# Editing a minibinder against a bacterial UPF0102 protein

The target was the bacterial UPF0102 protein SAMN06265182_1633, or possibly one domain of it. Its site spanned a helix, the neighboring strands and the C-terminal tail, with hydrophobic side chains bordered by polar and charged ones.

Target sequence: MKSSDIGKIFEDKAVEFLKEKGYRILDRNFRTRTGEIDIVAKDKDTVVFVEVRYRKNLSFGFPEETVNRKKMKNILSTANRYISMKNFSDFNIRFDVIAIDEKDIRHIKNAFDMDCI

The binder had 74 residues and faced this site mainly with its first and third helices.

Starting binder sequence: DEMSDEEFEAKLKILKEERAKILAENPNATVAELKRLALEVVERRFGLESQANRDLLLLFQISVVNTHRELQAQ

All structures and binding outcomes here were computed predictions, not measurements. Each round edited the best design so far, called the template, and was judged against it.

## Round 1: Arg19 to Trp and Leu58 to His

Binder Arg19, in helix 1, touched target Met114 and formed a salt bridge with Asp115. Binder Leu58, in helix 3, lay against target Leu76, Asn80, Ile83 and Ile93. The predicted effect of changing them to Trp and His was a large reduction in binding, so the template stayed.

The variant could not be placed reliably, leaving its contacts unknown. Losing a charge pair or putting a polar ring among hydrophobic residues could each have hurt.

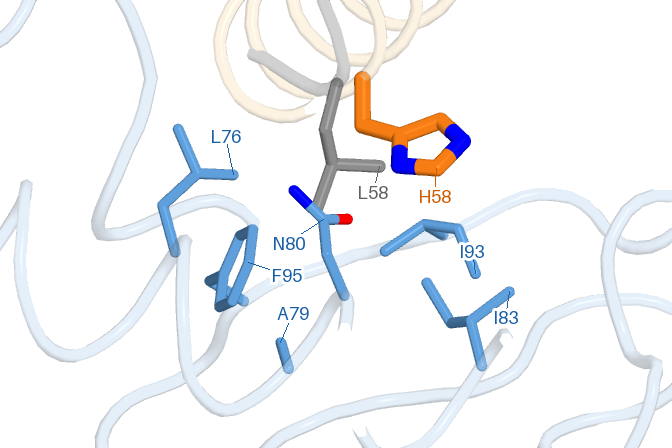
Leu58 to His near target Leu76, Ile83 and Ile93, with the old side chain gray, the new one orange and target residues blue. Throughout, dashed lines are the polar contacts of just the one model drawn; the text counts only contacts that most of the models share.

## Round 2: Leu58 to Thr and Ser63 to Leu

Thr replaced Leu58 in the same patch, while Leu replaced Ser63, which touched target Met114. Compared with the template, the pair produced far looser predicted binding and was dropped.

Thr58 touched target Leu76 and hydrogen-bonded to Asn80 but lost Ile83 and Ile93. Binder Leu63 still met target Met114, while the pose shifted and helix 1 lost contacts. Threonine was perhaps too small and polar, though Leu63 could also have crowded the interface.

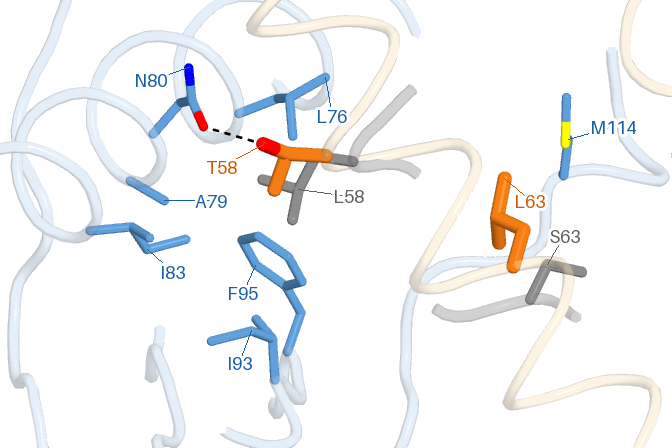
Leu58 to Thr and Ser63 to Leu, with target Leu76, Asn80, Ile93 and Met114.

## Round 3: Phe8 to Met and Leu59 to Phe

Binder Phe8 rested on target Arg69, Lys73 and Ile117, and binder Leu59 on target Leu76, Asp113 and Met114. The modeled affinity conferred by Met8 and Phe59 roughly equaled that of the template, which was retained.

Phe59 additionally reached target Met72, Phe112 and Ile117, whereas Met8 touched only target Met72 and Lys73. A gain at one position may have offset a loss at the other.

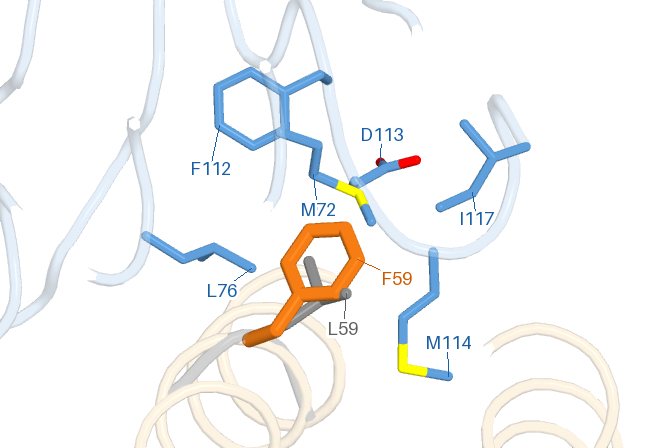
Leu59 to Phe among target Met72, Leu76, Phe112 and Met114.

## Round 4: Leu59 to Phe and Asn66 to Gln

Leu59, beside target Leu76 and Met114, again became Phe. Gln replaced Asn66, which hydrogen-bonded to target Asn110. The computed binding outlook was positive, and both edits entered the template.

Phe59 added target Met72, and Gln66 kept the hydrogen bond while also resting against target Asn110. The ring plausibly filled the space between the target's helix and tail better, but neither edit was tested alone.

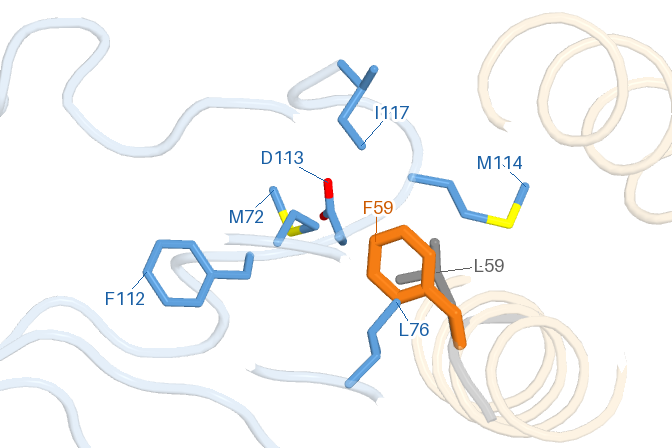
Leu59 to Phe beside target Met72, Leu76, Asp113 and Met114.

## Round 5: Ile62 to Thr

Binder Ile62, in helix 3, sat on target strand residues Ile93 and Phe95. The predicted effect of Thr on binding was neutral, and the template was unchanged.

Thr62 held only target Phe95, while binder Ser63 gained a hydrogen bond to target Asp113. Threonine branches like isoleucine, which may have preserved enough of the fit.

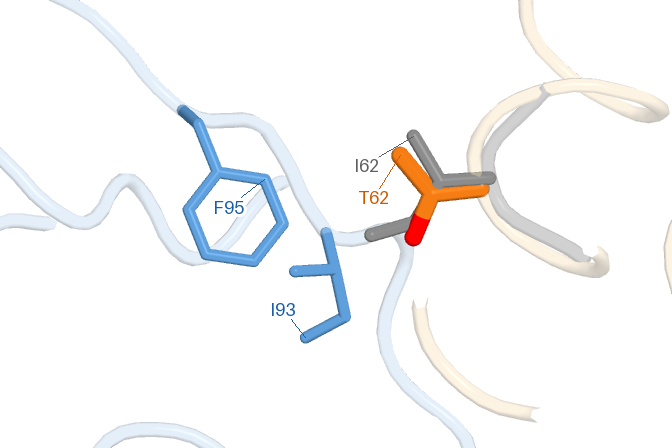
Ile62 to Thr beside target Ile93 and Phe95.

## Round 6: Asp5 to Ser and Glu9 to Tyr

In helix 1, Asp5 and Glu9 formed salt bridges with target Lys73 and Arg69, respectively. Replacing them with Ser and Tyr produced looser modeled binding, and neither was kept.

Ser5 only grazed target Lys70 and Lys73. Tyr9 lay against target Arg69 and Ile117 and hydrogen-bonded to that arginine's backbone. These contacts apparently could not make up for removing both acids from a positively charged region.

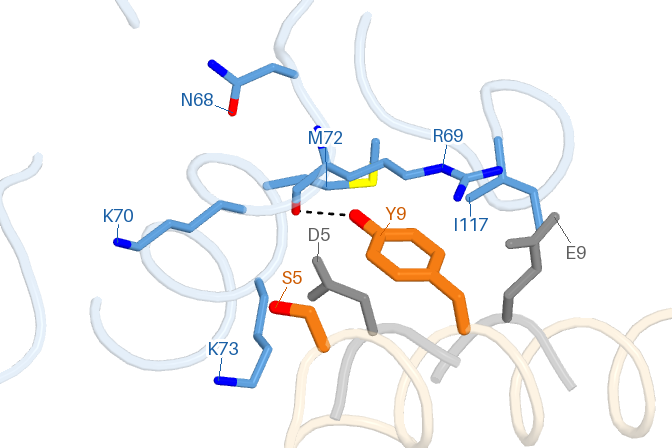
Asp5 to Ser and Glu9 to Tyr, with target Arg69, Lys70, Lys73 and Ile117.

## Round 7: Leu12 to Val

Binder Leu12, which touched target Met114 and Ile117 from helix 1, was shortened to Val. The predicted affinity exceeded that of the template, and Val12 was carried forward.

Valine touched the same residues, so the contacts did not explain the gain. A shorter side chain may have fitted the tail more comfortably.

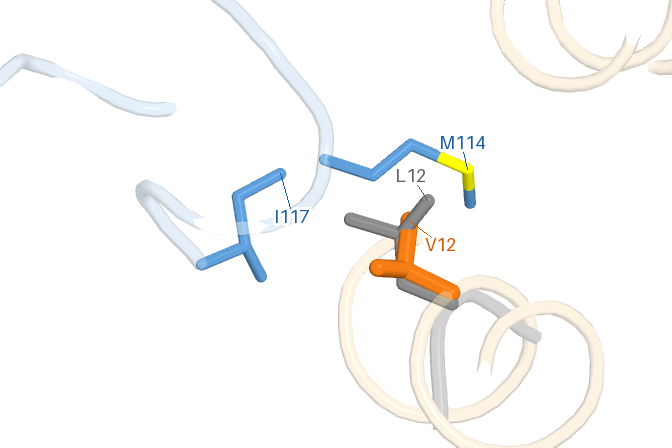
Leu12 to Val against target Met114 and Ile117.

## Round 8: Gln66 to Ser

Binder Gln66, resting against target Asn110, became Ser. The modeled outlook for binding was neutral, so Gln remained.

Ser66 scarcely reached target Asn110, suggesting that this contact contributed little.

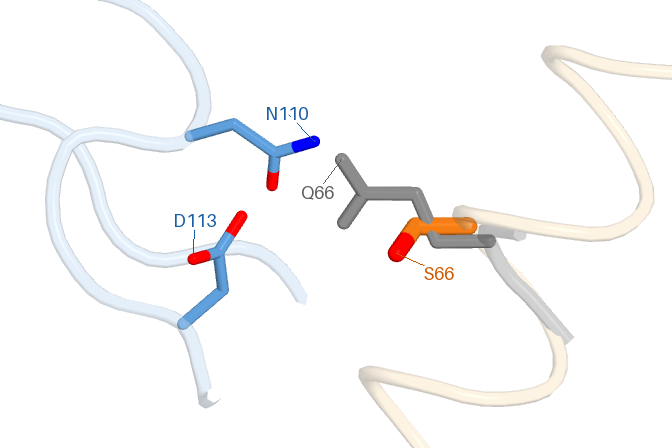
Gln66 to Ser near target Asn110 and Asp113.

## Round 9: Asp55 to Glu

Binder Asp55, in helix 3, touched target Leu76 and Ser77 and hydrogen-bonded to Asn80. The computed effect of lengthening it to Glu was a large reduction in binding, and Asp stayed.

Glu55 hydrogen-bonded to target Ser77 instead, still touching Asn80 but leaving Leu76. Since the charge was unchanged, the extra methylene probably disturbed a close geometric fit.

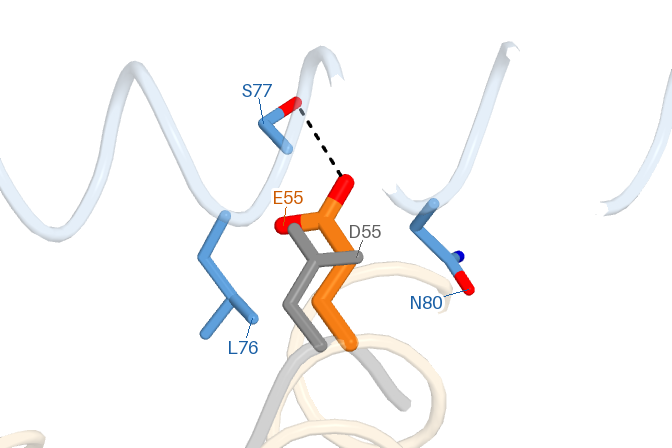
Asp55 to Glu beside target Leu76, Ser77 and Asn80.

## Round 10: Arg19 to Gln and Phe59 to Ser

Binder Arg19 paired with target Asp115, while Phe59 nestled among target Leu76, Phe112, Asp113, Met114 and Ile117. Gln and Ser in their places produced far looser predicted binding and were discarded.

Gln19 lost the salt bridge. Ser59 touched target Leu76 and hydrogen-bonded to the Met114 backbone. Removing the ring likely left a hydrophobic gap, although the lost charge pair may have shared the blame.

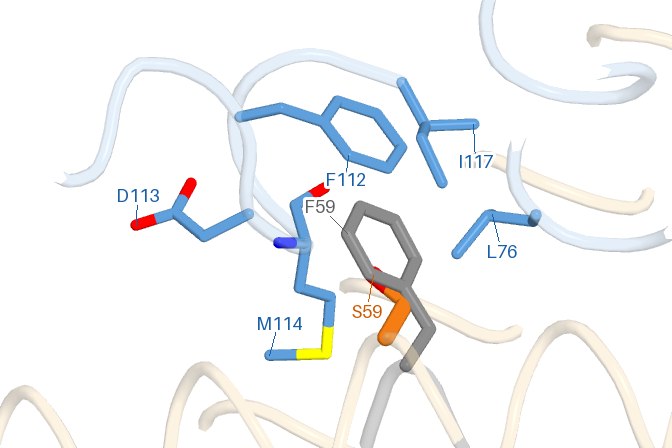
Phe59 to Ser among target Leu76, Phe112, Met114 and Ile117.

## Round 11: Asp5 to Trp

Binder Asp5 touched target Arg69 and paired with Lys73. The affinity expected with Trp about matched that of the template, which kept Asp.

Trp5 lay against target Arg69, Lys73 and Ile117, and the salt bridges from binder positions 5 and 9 both disappeared. The broad ring may have compensated through packing.

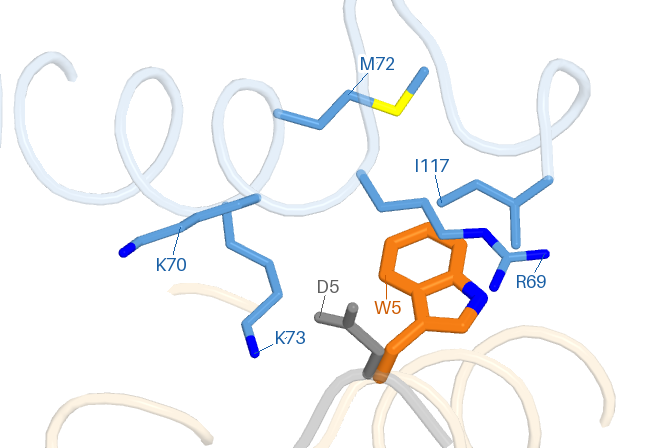
Asp5 to Trp near target Arg69, Lys73 and Ile117.

## Round 12: Thr30 to Ser and Arg36 to Glu

Neither Thr30, in a binder loop, nor Arg36, in helix 2, touched the target consistently. With Ser and Glu there, the predicted binding outlook was neutral, and the template stood.

The new residues also made no lasting target contact, probably explaining why even a charge reversal was tolerated.

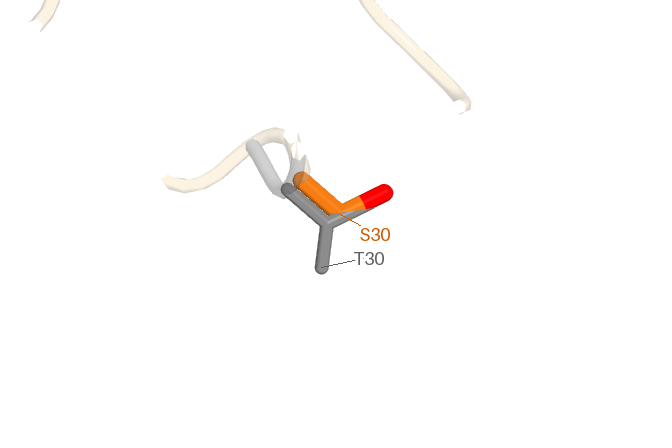
Thr30 to Ser, with no target residue close enough to draw.

## Round 13: Lys16 to Tyr and Asp55 to Asn

Binder Lys16 touched target Met114 and hydrogen-bonded to its backbone and that of Ile117. Binder Asp55 met target Leu76, Ser77 and Asn80. The modeled effect of Tyr16 with Asn55 was reduced binding, so neither was adopted.

Tyr16 still touched target Met114 but lost the backbone bonds, while Asn55 preserved the aspartate's contacts. The missing bonds were a plausible cause, though neutralizing position 55 could also have mattered.

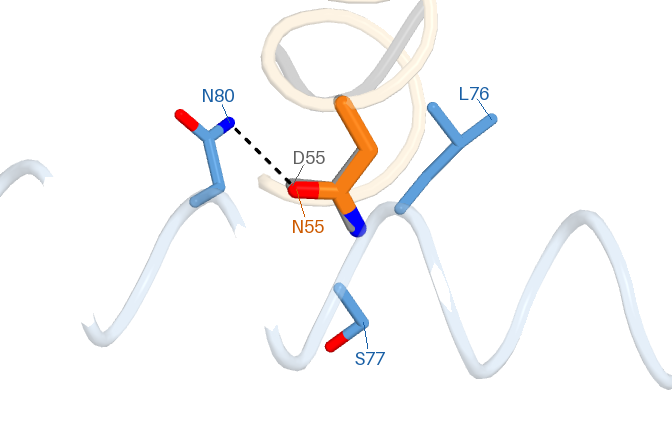
Asp55 to Asn beside target Leu76, Ser77 and Asn80.

## Round 14: Arg54 to Gln and Ile62 to Thr

In helix 3, Arg54 brushed target Asn80, and Ile62 sat on target Ile93 and Phe95. Gln and Thr produced about equivalent computed binding, leaving the template in place.

Gln54 hydrogen-bonded to target Asn80 through its own backbone, and Thr62 only skimmed the strand. Neither original side chain seemed essential.

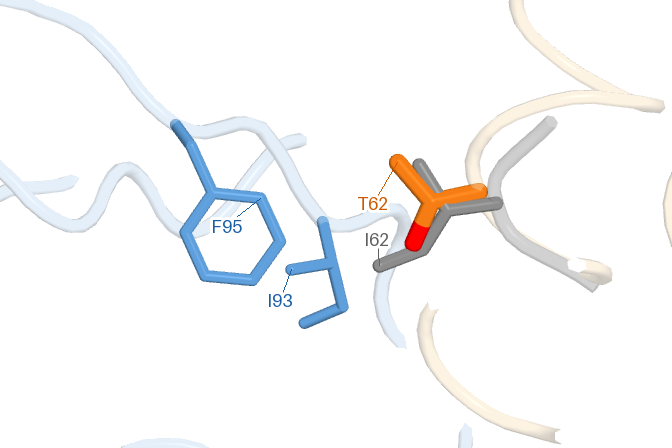
Ile62 to Thr facing target Ile93 and Phe95.

## Round 15: Ile62 to Thr and Gln66 to Asn

Ile62, on target Ile93 and Phe95, again became Thr, while Gln66, on target Asn110, reverted to Asn. The pair's predicted affinity surpassed the template's, and both edits were kept.

Thr62 retained both strand contacts, Asn66 hydrogen-bonded to the backbone of target Ile93, and binder Arg69 gained a salt bridge with target Asp45. Because Thr62 had been neutral earlier, the gain probably arose from Asn66 or the combination.

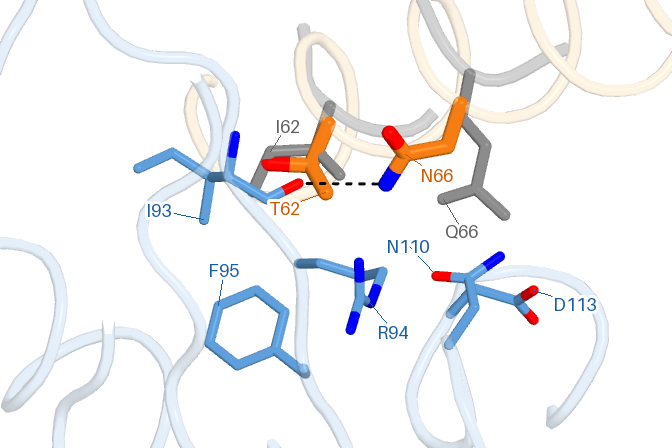
Ile62 to Thr and Gln66 to Asn, with target Ile93, Phe95 and Asn110.

## Round 16: Val12 to Phe and Leu58 to Phe

Binder Val12 touched target Met114 and Ile117, and Leu58 touched target Ala79, Asn80, Ile83 and Ile93. With Phe at both positions, the computed binding outlook was strongly negative, and the template held.

Phe12 added target Met72 and Phe58 added target Phe95, but binder Phe8 and Glu9 lost target Ile117. Either ring may have been too bulky, gaining neighbors at the expense of the overall fit.

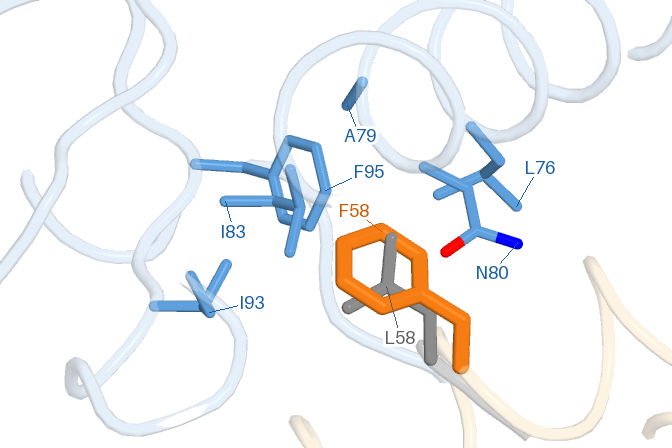
Leu58 to Phe among target Ala79, Ile83, Ile93 and Phe95.

## Round 17: Glu70 to Phe

Binder Glu70, late in helix 3, made only glancing contact with target Asn110. The effect of Phe on predicted binding was neutral, and it was not adopted.

Phe70 found no stable partner, probably because it lay beyond the main interface.

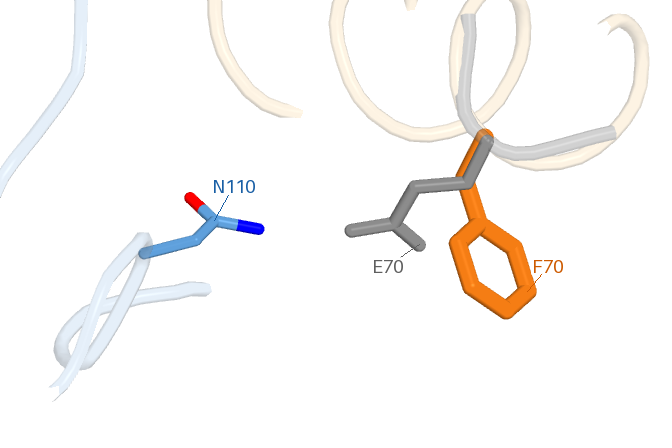
Edit of Glu70 to Phe near target Asn110.

## The final template and what the target wanted

The round 15 design ranked highest, with predicted binding far better than the start's. It differed by Leu12 to Val, Leu59 to Phe and Ile62 to Thr.

Final binder sequence: DEMSDEEFEAKVKILKEERAKILAENPNATVAELKRLALEVVERRFGLESQANRDLLLFFQTSVVNTHRELQAQ

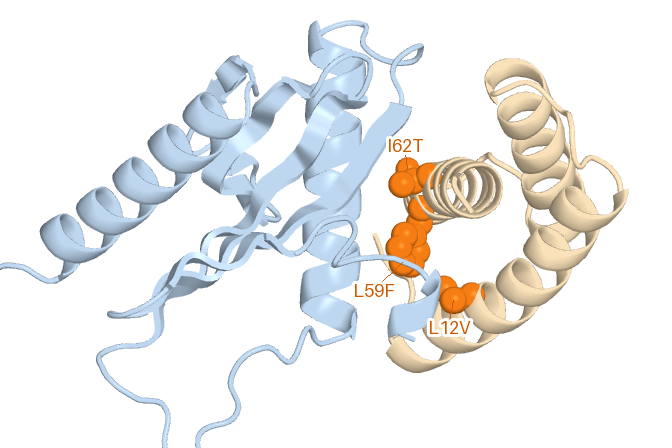
The final complex, with the target pale blue, the binder pale orange and side chains that differ from the start as orange spheres.

The predictions favored a hydrophobic center with carefully sized side chains: Leu58 against target Ile83 and Ile93, Phe59 between target Leu76 and Met114, and a compact Val12 on the tail. Beside this center, they favored the short Asp55 at target Asn80, and Thr62 together with Asn66 along the strand.

At the rim, the best modeled arrangement set binder Asp5 and Glu9 against target Lys73 and Arg69, although Trp was tolerated at position 5. It also kept binder Lys16 bonded to the tail's backbone and Arg19 paired with target Asp115. Binder positions 30, 36, 54 and 70 accepted the edits tried.

The clearest single edit to avoid, by these predictions, was Glu at 55. Paired edits also argued against polar residues at 58 or 59, aromatic rings at both 12 and 58, Ser5 with Tyr9, and Tyr16 with Asn55.